Nanobody mutants against a MoaD/ThiS family protein

The target is a MoaD/ThiS family protein from an Anaerolineales bacterium.

Target sequence: MTTISVTLYGRLRDYLPREQRGKTELPAGDAHTVAELLSALGIDESVMVAVNSEQEVAADHPLVAGDKVLVFAPAAGG

Starting nanobody, numbered sequentially along the chain: QVQLVESGGGLVQPGGSLRLSCVDSRSYYEGDVHNWYRQAPGKERELVAALIDNEFAYYADSVKGRFTISRDNAKNTVYLQMRDLKPEDTAVYYCNLDEGFSKDGDPWGQGTQVTVSS

Predicted starting complex, target first:
């Protein structure tokens, strides 16, 4: 089984059912880049993303099975 | 009621340093984001730095390499260490806690003034 582990922080946790506490697993085949991962989760606001402790990765950053992705969005900036 | 209290602002010369503090009277850290924002007169509030779950930090491009966000868990205090300050950094600085869920009232502190002037 090959998935990508995603953790959403702050208000982004509202994109998932509350009981998941911001955590979900995606099949690696559903998201090959950070941009695809965000689209799969329905996130269209500006966010910051870290992959495997590499912070501020670009939207085209590649993803593979076993990756750990952390996502946050600051409180309303505009 | 939860309040975030900012302190550490003041007058400083260009190139100087300040450390801002944000004390959270009630702390809940799992999944929370601690933010520092600033607002200069006539401008919108902008994000300066964020500390995510006390694990990694984000910085706005305008402050990267000069500002450091950190937290002292024993004191329930979030810091913003500012170095190489510039006149453009003059603003009221606010700390903020993003708790998520229900989106009721992300708490704002009262702010602390930082003035960078020769």
């Amino acid at each position: 089984m090959t998935t990508i582990s995603v953790t959403l922080y702050g208000r982004l946790r509202d994109y998932l059912p509350r009981e998941q506490r911001g955590k979900t697993e995606l099949p690696a085949g559903d998201a090959h880049t950070v941009a695809e991962l965000l689209s799969a989760l329905g996130i269209d606001e500006s966010v910051m993303v870290a992959v495997n402790s590499e912070q501020e990765v670009a939207a085209d950053h590649p993803l593979v099975a076993g990756d750990k992705v952390l996502v946050f969005a600051p409180a309303a900036g505009g | 009621q939860v309040q975030l209290v900012e302190s550490g602002g003041g007058l400083v010369q260009p190139g100087g340093s300040l450390r801002l503090s944000c004390v959270d009277s009630r702390s809940y850290y799992e999944g929370d984001v601690h933010n520092w924002y600033r607002q200069a007169p006539g401008k919108e509030r902008e994000l300066v730095a964020a500390l995510i779950d006390n694990e990694f930090a984000y910085y706005a491009d305008s402050v990267k390499g000069r500002f450091t966000i950190s937290r002292d868990n024993a004191k329930n205090t979030v810091y913003l260490q500012m170095r190489d300050l510039k006149p453009e950094d003059t603003a009221v600085y606010y700390c903020n806690l993003d708790e998520g869920f229900s989106k009721d009232g992300d708490p704002w502190g009262q702010g602390t003034q930082v003035t960078v002037s020769s």

All structures and binding outcomes here are computational estimates, and none has been measured.

1. How does the starting nanobody respond to Y29->R/E99->N/G100->L/K103->T? Prediction: The mutant ranks worse, so the starting design remains the template, the best design so far. In its CDR3, E99 hydrogen-bonds to target R13 through the backbone and G100 grazes the same region, while binder Y29 and K103 have no steady contact. The mutant cannot be placed reliably on the target, which leaves the cause open.

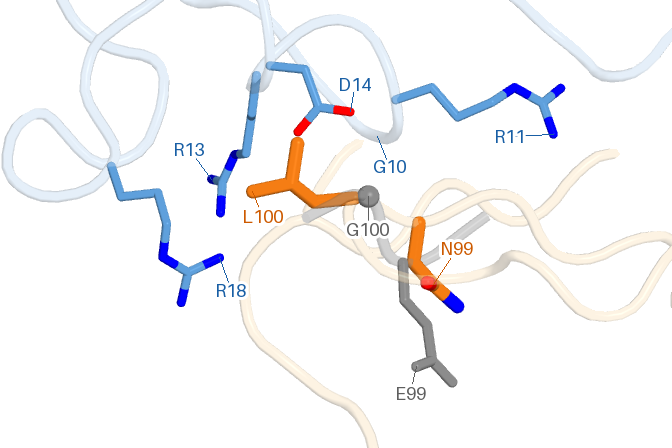
Binder G100->L and E99->N beside target G10, R11, R13, D14 and R18, with old side chains gray, new ones orange and target residues blue. The close-ups each come from a single predicted structure, whose polar contacts are dashed; the text counts only contacts that most of the models share.

2. What does E99->P/F101->R do in CDR3? Prediction: The pair is expected to boost binding, and the mutant becomes the template. P99 loses the backbone hydrogen bond to target R13. R101 only brushes target R18, whereas F101 packed against R13 and R18 and bonded to D14. Elsewhere, binder E30 gains a salt bridge with target R13 and binder Y58 meets target Q55. The changed residues' own contacts do not explain the gain, though proline may help by stiffening the loop.

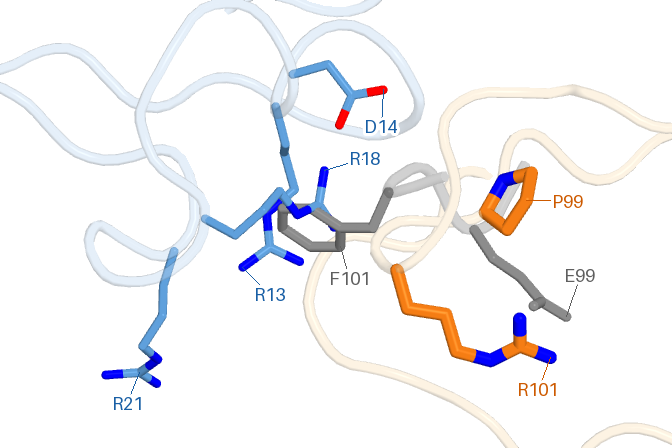
Binder F101->R and E99->P near target R13, D14, R18 and R21.

3. How does G31->A/I52->Y/P99->I/K103->L fare? Prediction: It ranks far worse, with no dependable binding pose, and is dropped. In the template, G31 in CDR1 makes a backbone-to-backbone hydrogen bond with target G10, and I52 in CDR2 rests on target Y9 and F72. Added bulk could crowd either spot, but the simultaneous CDR3 changes may also matter.

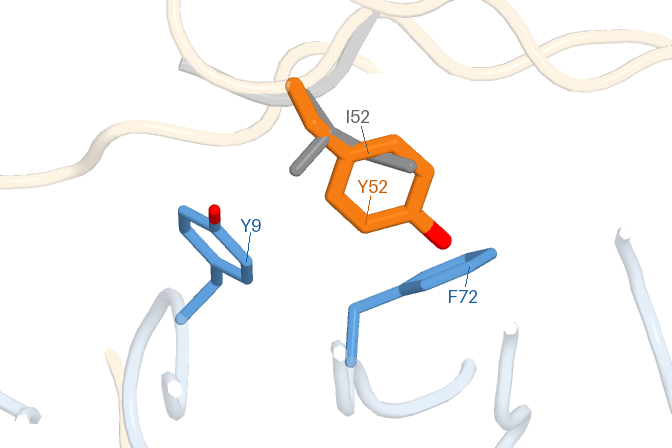
Binder I52->Y with target Y9 and F72, the mutant laid onto the template's pose.

4. What follows from I52->L/Y59->F/P99->E/G100->L? Prediction: This mutant ranks better and takes over as the template. L52 keeps target Y9 and F72 and also reaches L70, suggesting that leucine suits this hydrophobic strand surface. F59 retains the backbone hydrogen bond to target Q55, which needs no tyrosine hydroxyl. E99 bonds backbone to backbone with target R11, and L100 lies against target R13 in place of glycine's backbone bonds to R13 and R18. No single change can be credited.

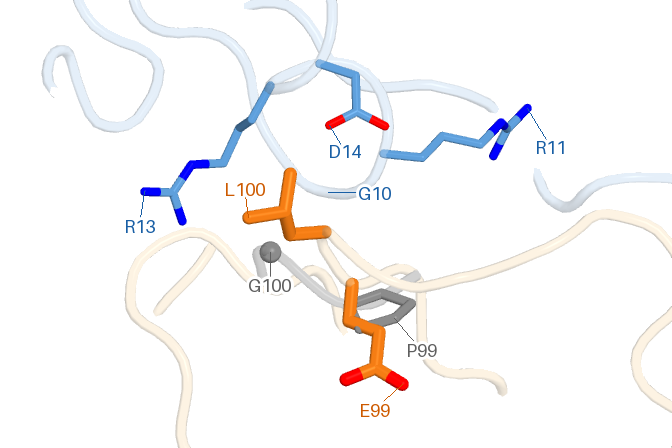
Binder G100->L and P99->E alongside target G10, R11, R13 and D14.

5. What happens with E99->P/S102->H/G105->P/D106->T, all in CDR3? Prediction: Binding is predicted to strengthen, and all four changes enter the template. Where S102 only grazed target R11, H102 packs against R11, D14 and Y15 and hydrogen-bonds with the R11 backbone, D14 and E45. A ring that can both donate and accept hydrogen bonds plausibly suits this partly aromatic, partly charged site. P99 keeps the backbone bond to target R11, while P105 and T106 make little or no contact. Histidine is the likeliest contributor, although it is not tested alone.

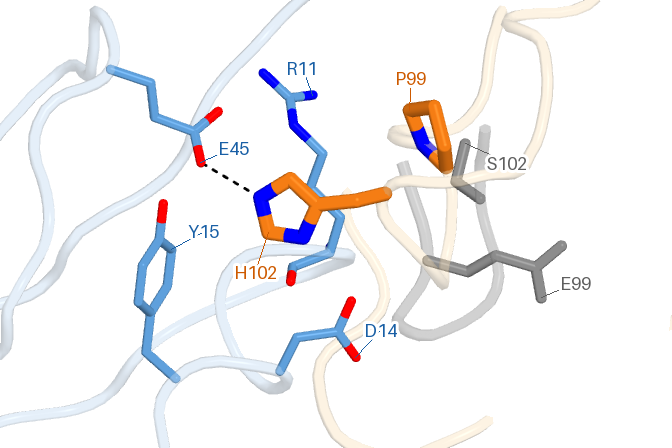
Binder S102->H and E99->P with target R11, D14, Y15 and E45, the old binder laid onto the new pose.

6. What is the effect of Y58->L/D98->T? Prediction: The mutant ranks far worse and is set aside. Y58 in CDR2 spans target M48, Q55, E56 and F72, but the shorter leucine misses M48. T98, like the aspartate before it, only skims the target around G10 and A73 to A75. Binder L47 also loses target P74. Reduced packing may outweigh the new hydrogen bond from binder T106 to the target A75 backbone.

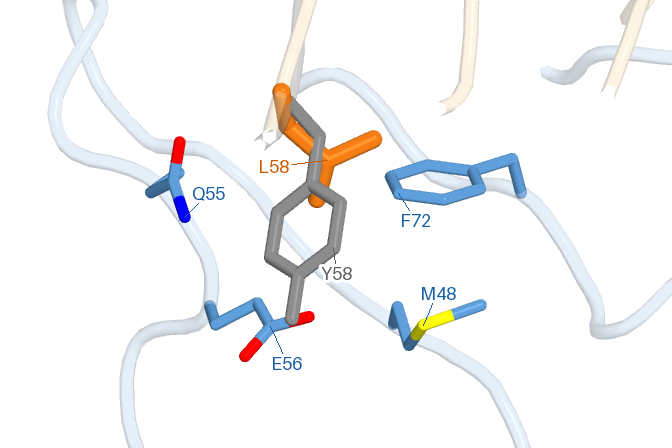
Binder Y58->L among target M48, Q55, E56 and F72.

7. How does N35->D/D98->N compare with the template? Prediction: It is expected to diminish binding, so the template stands. Both positions go from light contact to hydrogen bonding: D35 with the backbone of target A75, and N98 with target R11 and the A73 backbone. However, binder H102 stops packing on target D14, and binder L47 leaves target P74. The new bonds may not repay those losses or the cost of taking polar groups out of water.

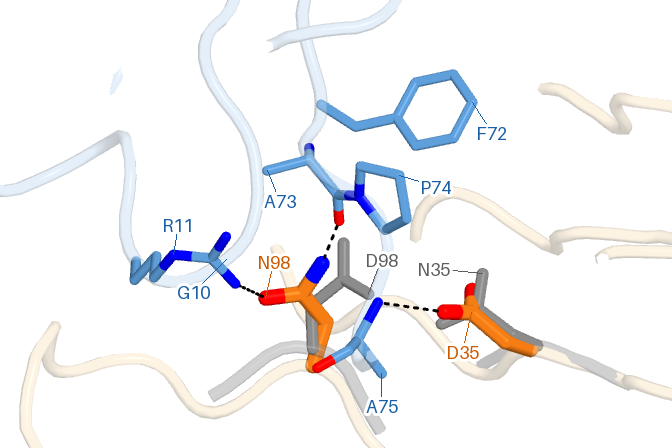
Binder D98->N and N35->D near target G10, R11, F72, A73, P74 and A75.

8. Where does F56->S/Y58->T/D98->N/R101->K land? Prediction: It ranks far worse than the template, which is kept. F56 covered target A50, Q55 and L70, whereas serine just grazes L70, and T58 gives up target M48 and E56. N98 bonds to the target A73 backbone, but K101 lacks arginine's salt bridge with target D14, and binder H102 loses hydrogen bonds to target R11 and D14. Both CDR2 packing and the CDR3 grip appear to suffer.

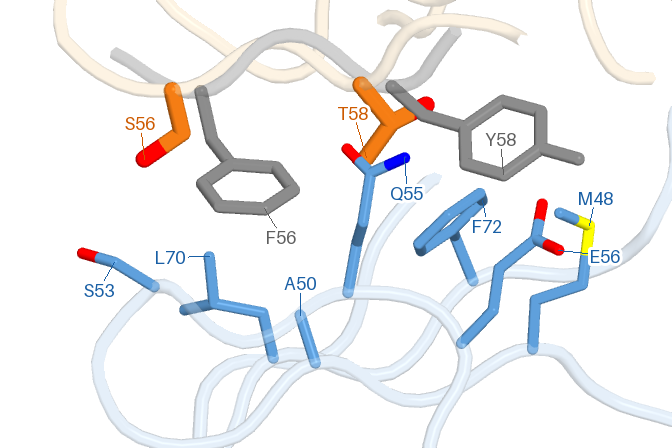
Binder Y58->T and F56->S facing target M48, A50, Q55, E56, L70 and F72.

9. What comes of G31->D/Y58->L/L100->E/R101->K? Prediction: A large drop in binding is expected, and the mutant is discarded without a credible pose. The changes fall on binder G31, which bonds to target G10, on Y58 with its broad packing, and on R101, which pairs with target D14. They also add an acid at position 100, near that same aspartate. Any of these could contribute.

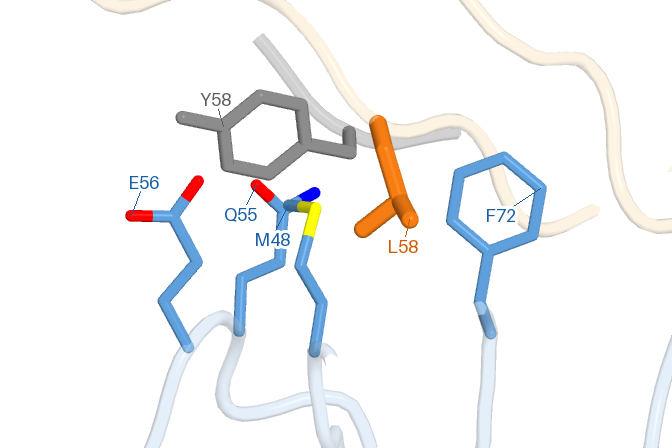
Binder Y58->L shown with target M48, Q55, E56 and F72.

10. What if R101->F/H102->S restores two starting residues? Prediction: The result ranks far worse, and the template is unchanged. Neither F101 nor S102 holds a steady contact, so arginine's salt bridge with target D14 disappears along with histidine's network around target R11, D14, Y15 and E45. Binder D98 gains a salt bridge with target R11, apparently too little to compensate. This points to the pair at 101 and 102 as an anchor for CDR3.

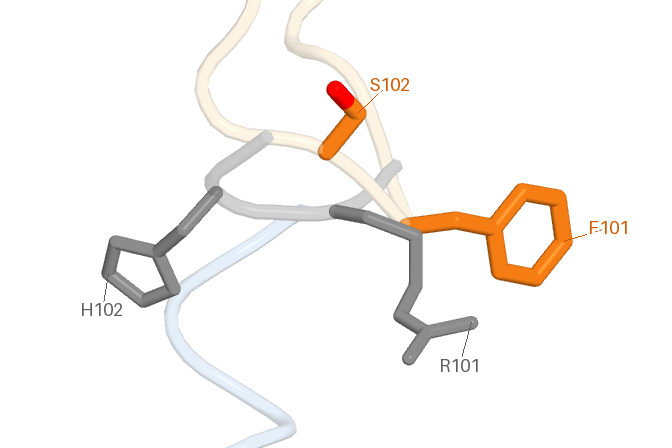
Binder H102->S and R101->F, the old binder laid onto the new pose, with no target residue close enough to draw.

11. How does D53->E/F59->Y/D98->Y/H102->K perform? Prediction: These changes are predicted to diminish binding greatly and are not kept. Y98 gains packing on target G10, R11 and A73 to A75, plus a hydrogen bond to R11, and Y59 keeps the bond to target Q55. Yet E53 loosens the contact with target Y9, and K102 retains only a backbone bond to target D14. A flexible lysine seems a poor substitute for histidine's ring, even with acidic partners available.

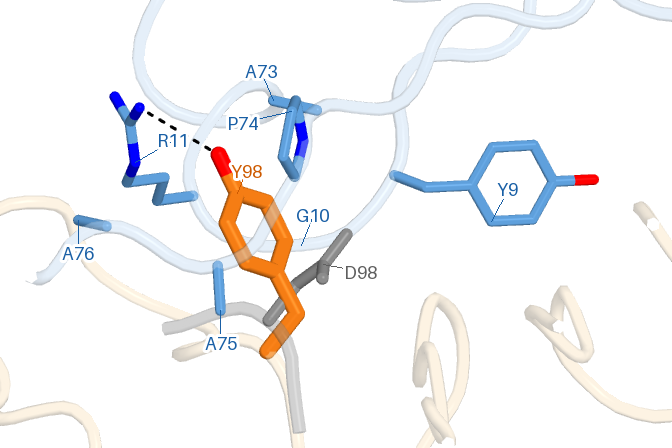
Binder D98->Y beside target Y9, G10, R11 and A73 to A76.

12. What does G31->Q/D53->W bring? Prediction: The mutant ranks far worse and has no trustworthy pose, so the template stays. Binder G31 bonds to target G10, and binder D53 packs on the adjacent target Y9. Both replacements are much larger and may overfill this area, though their effects cannot be separated.

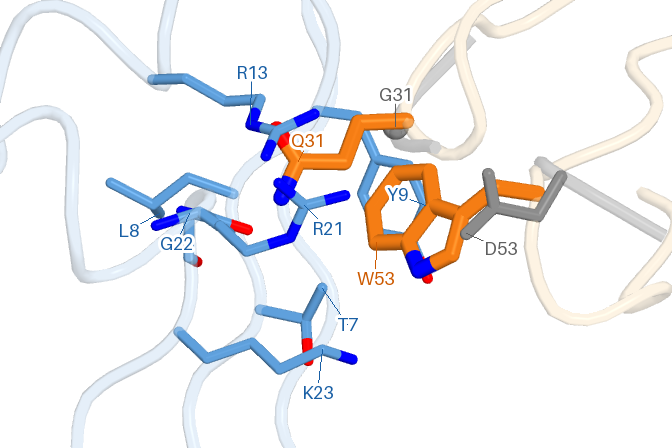
Binder G31->Q and D53->W near target Y9, R13, R21 and K23, the mutant laid onto the template's pose.

13. How does the template take G31->V/Y58->G/P99->T/L100->S? Prediction: Modelled binding falls sharply, no convincing pose emerges, and the changes are dropped. G58 has no side chain to cover target M48, Q55, E56 and F72, while V31 and T99 alter residues whose backbones bond to target G10 and R11. Alanine, aspartate, glutamine and valine at binder position 31 all accompany an uncertain pose. That suggests a need for glycine, although other changes are always present.

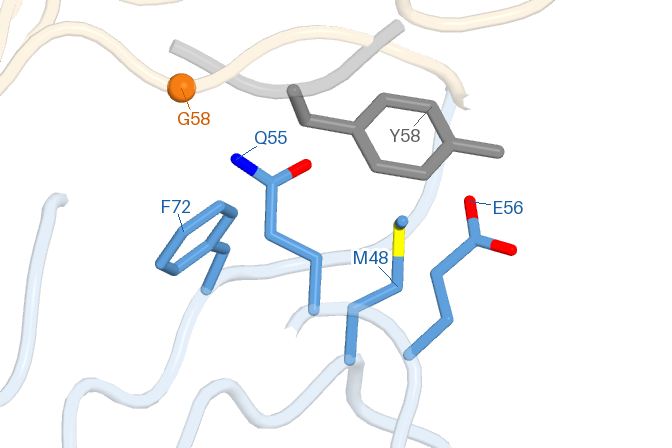
Binder Y58->G opposite target M48, Q55, E56 and F72.

14. What is the outcome of L52->I/P99->N/H102->S/T106->D? Prediction: It ranks far worse and is not adopted. The template's L52 reaches target L70, P99 bonds to target R11, and H102 engages target R11, D14, Y15 and E45. The mutant's placement is too uncertain to show what survives. Since I52, S102 and D106 all occur in the starting design, the trouble may lie in the combination or in N99, also present in mutant 1.

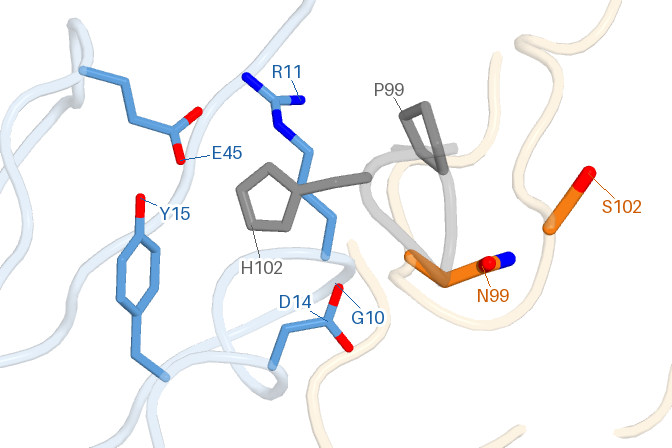
Binder H102->S and P99->N with target G10, R11, D14, Y15 and E45, the mutant laid onto the template's pose.

15. What does H102->Q/T106->F do? Prediction: The pair is expected to diminish binding, leaving the template in place. Q102 keeps none of histidine's contacts, and F106 loses threonine's light touch on target A75. Binder P99 also loses its backbone bond to target R11, although binder D98 gains one. Glutamine can hydrogen-bond too, so the flat ring of histidine may matter as much as its polarity.

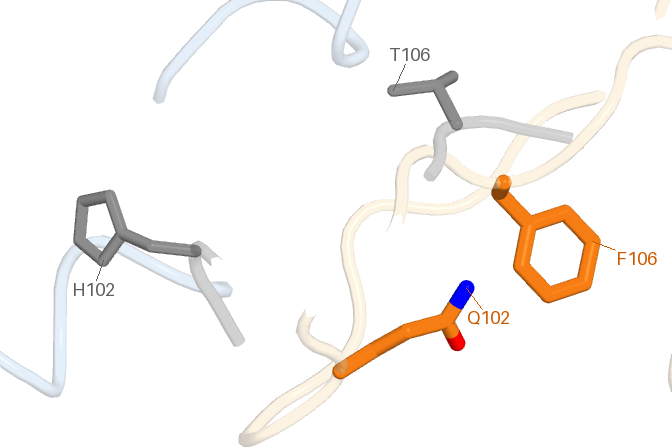
Binder H102->Q and T106->F, the old binder laid onto the new pose, with no target residue near enough to show.

16. How does A50->E/D53->F/Y58->Q/H102->D turn out? Prediction: The mutant ranks far worse, lacks a reliable pose and is not kept. Binder A50 grazes target F72, so glutamate would bring charge to a hydrophobic surface. D102 could be repelled by target D14 and E45. The changes also replace D53 against target Y9 and remove the ring of Y58, so several causes are possible.

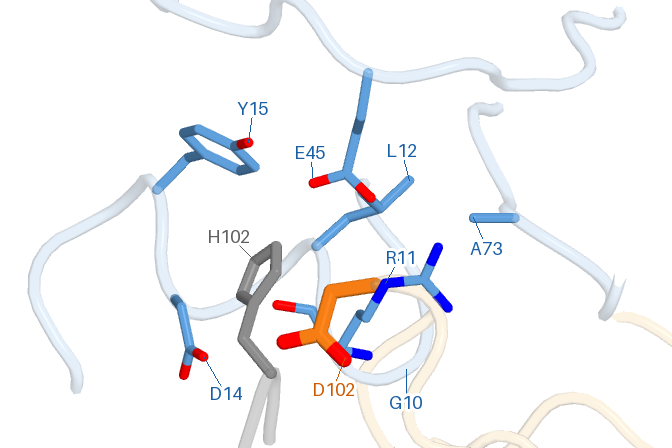
Binder H102->D near target R11, D14, Y15 and E45, the mutant laid onto the template's pose.

The best design overall is mutant 5, which carries I52->L/Y59->F/E99->P/G100->L/F101->R/S102->H/G105->P/D106->T relative to the start. It ranks far better than the starting nanobody, and its interface is predicted with confidence.

Final sequence: QVQLVESGGGLVQPGGSLRLSCVDSRSYYEGDVHNWYRQAPGKERELVAALLDNEFAYFADSVKGRFTISRDNAKNTVYLQMRDLKPEDTAVYYCNLDPLRHKDPTPWGQGTQVTVSS

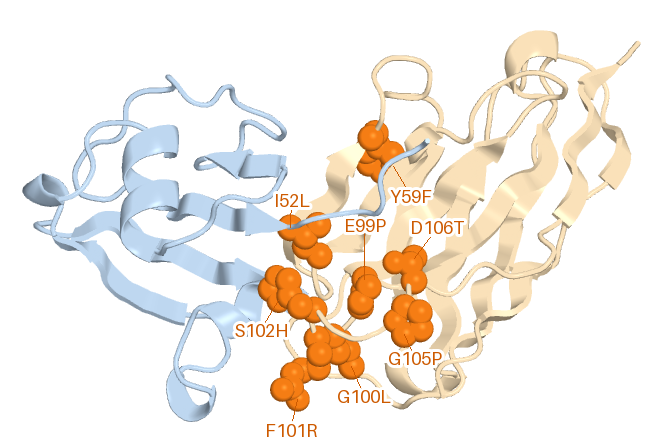
The whole final complex, with the target pale blue, the binder pale orange and side chains that differ from the start as orange spheres.

The predictions favor hydrophobic and aromatic cover for the target's strands and nearby Q55 and E56. Binder V33 and L52 sit on target Y9 and F72, F56 covers target A50, Q55 and L70, and Y58 spans target M48, Q55, E56 and F72. Framework Y37 and L47 hold target A75 and P74.

Around the target's R11 to R18 region, they favor well-placed polar contacts. Binder H102 supplies a hydrogen-bonding ring among target R11, D14, Y15 and E45, and R101 pairs with target D14 despite lying near the positive R18. Binder E30 offers an acid to target R21, while the backbones of G31 and P99 bond to target G10 and R11.

The predictions disfavor adding a side chain at binder position 31, shrinking the rings at 56 and 58, or replacing H102, and extra contacts at position 98 bring no net gain in the mutants tried. Because every mutant combines changes, these preferences remain inferences.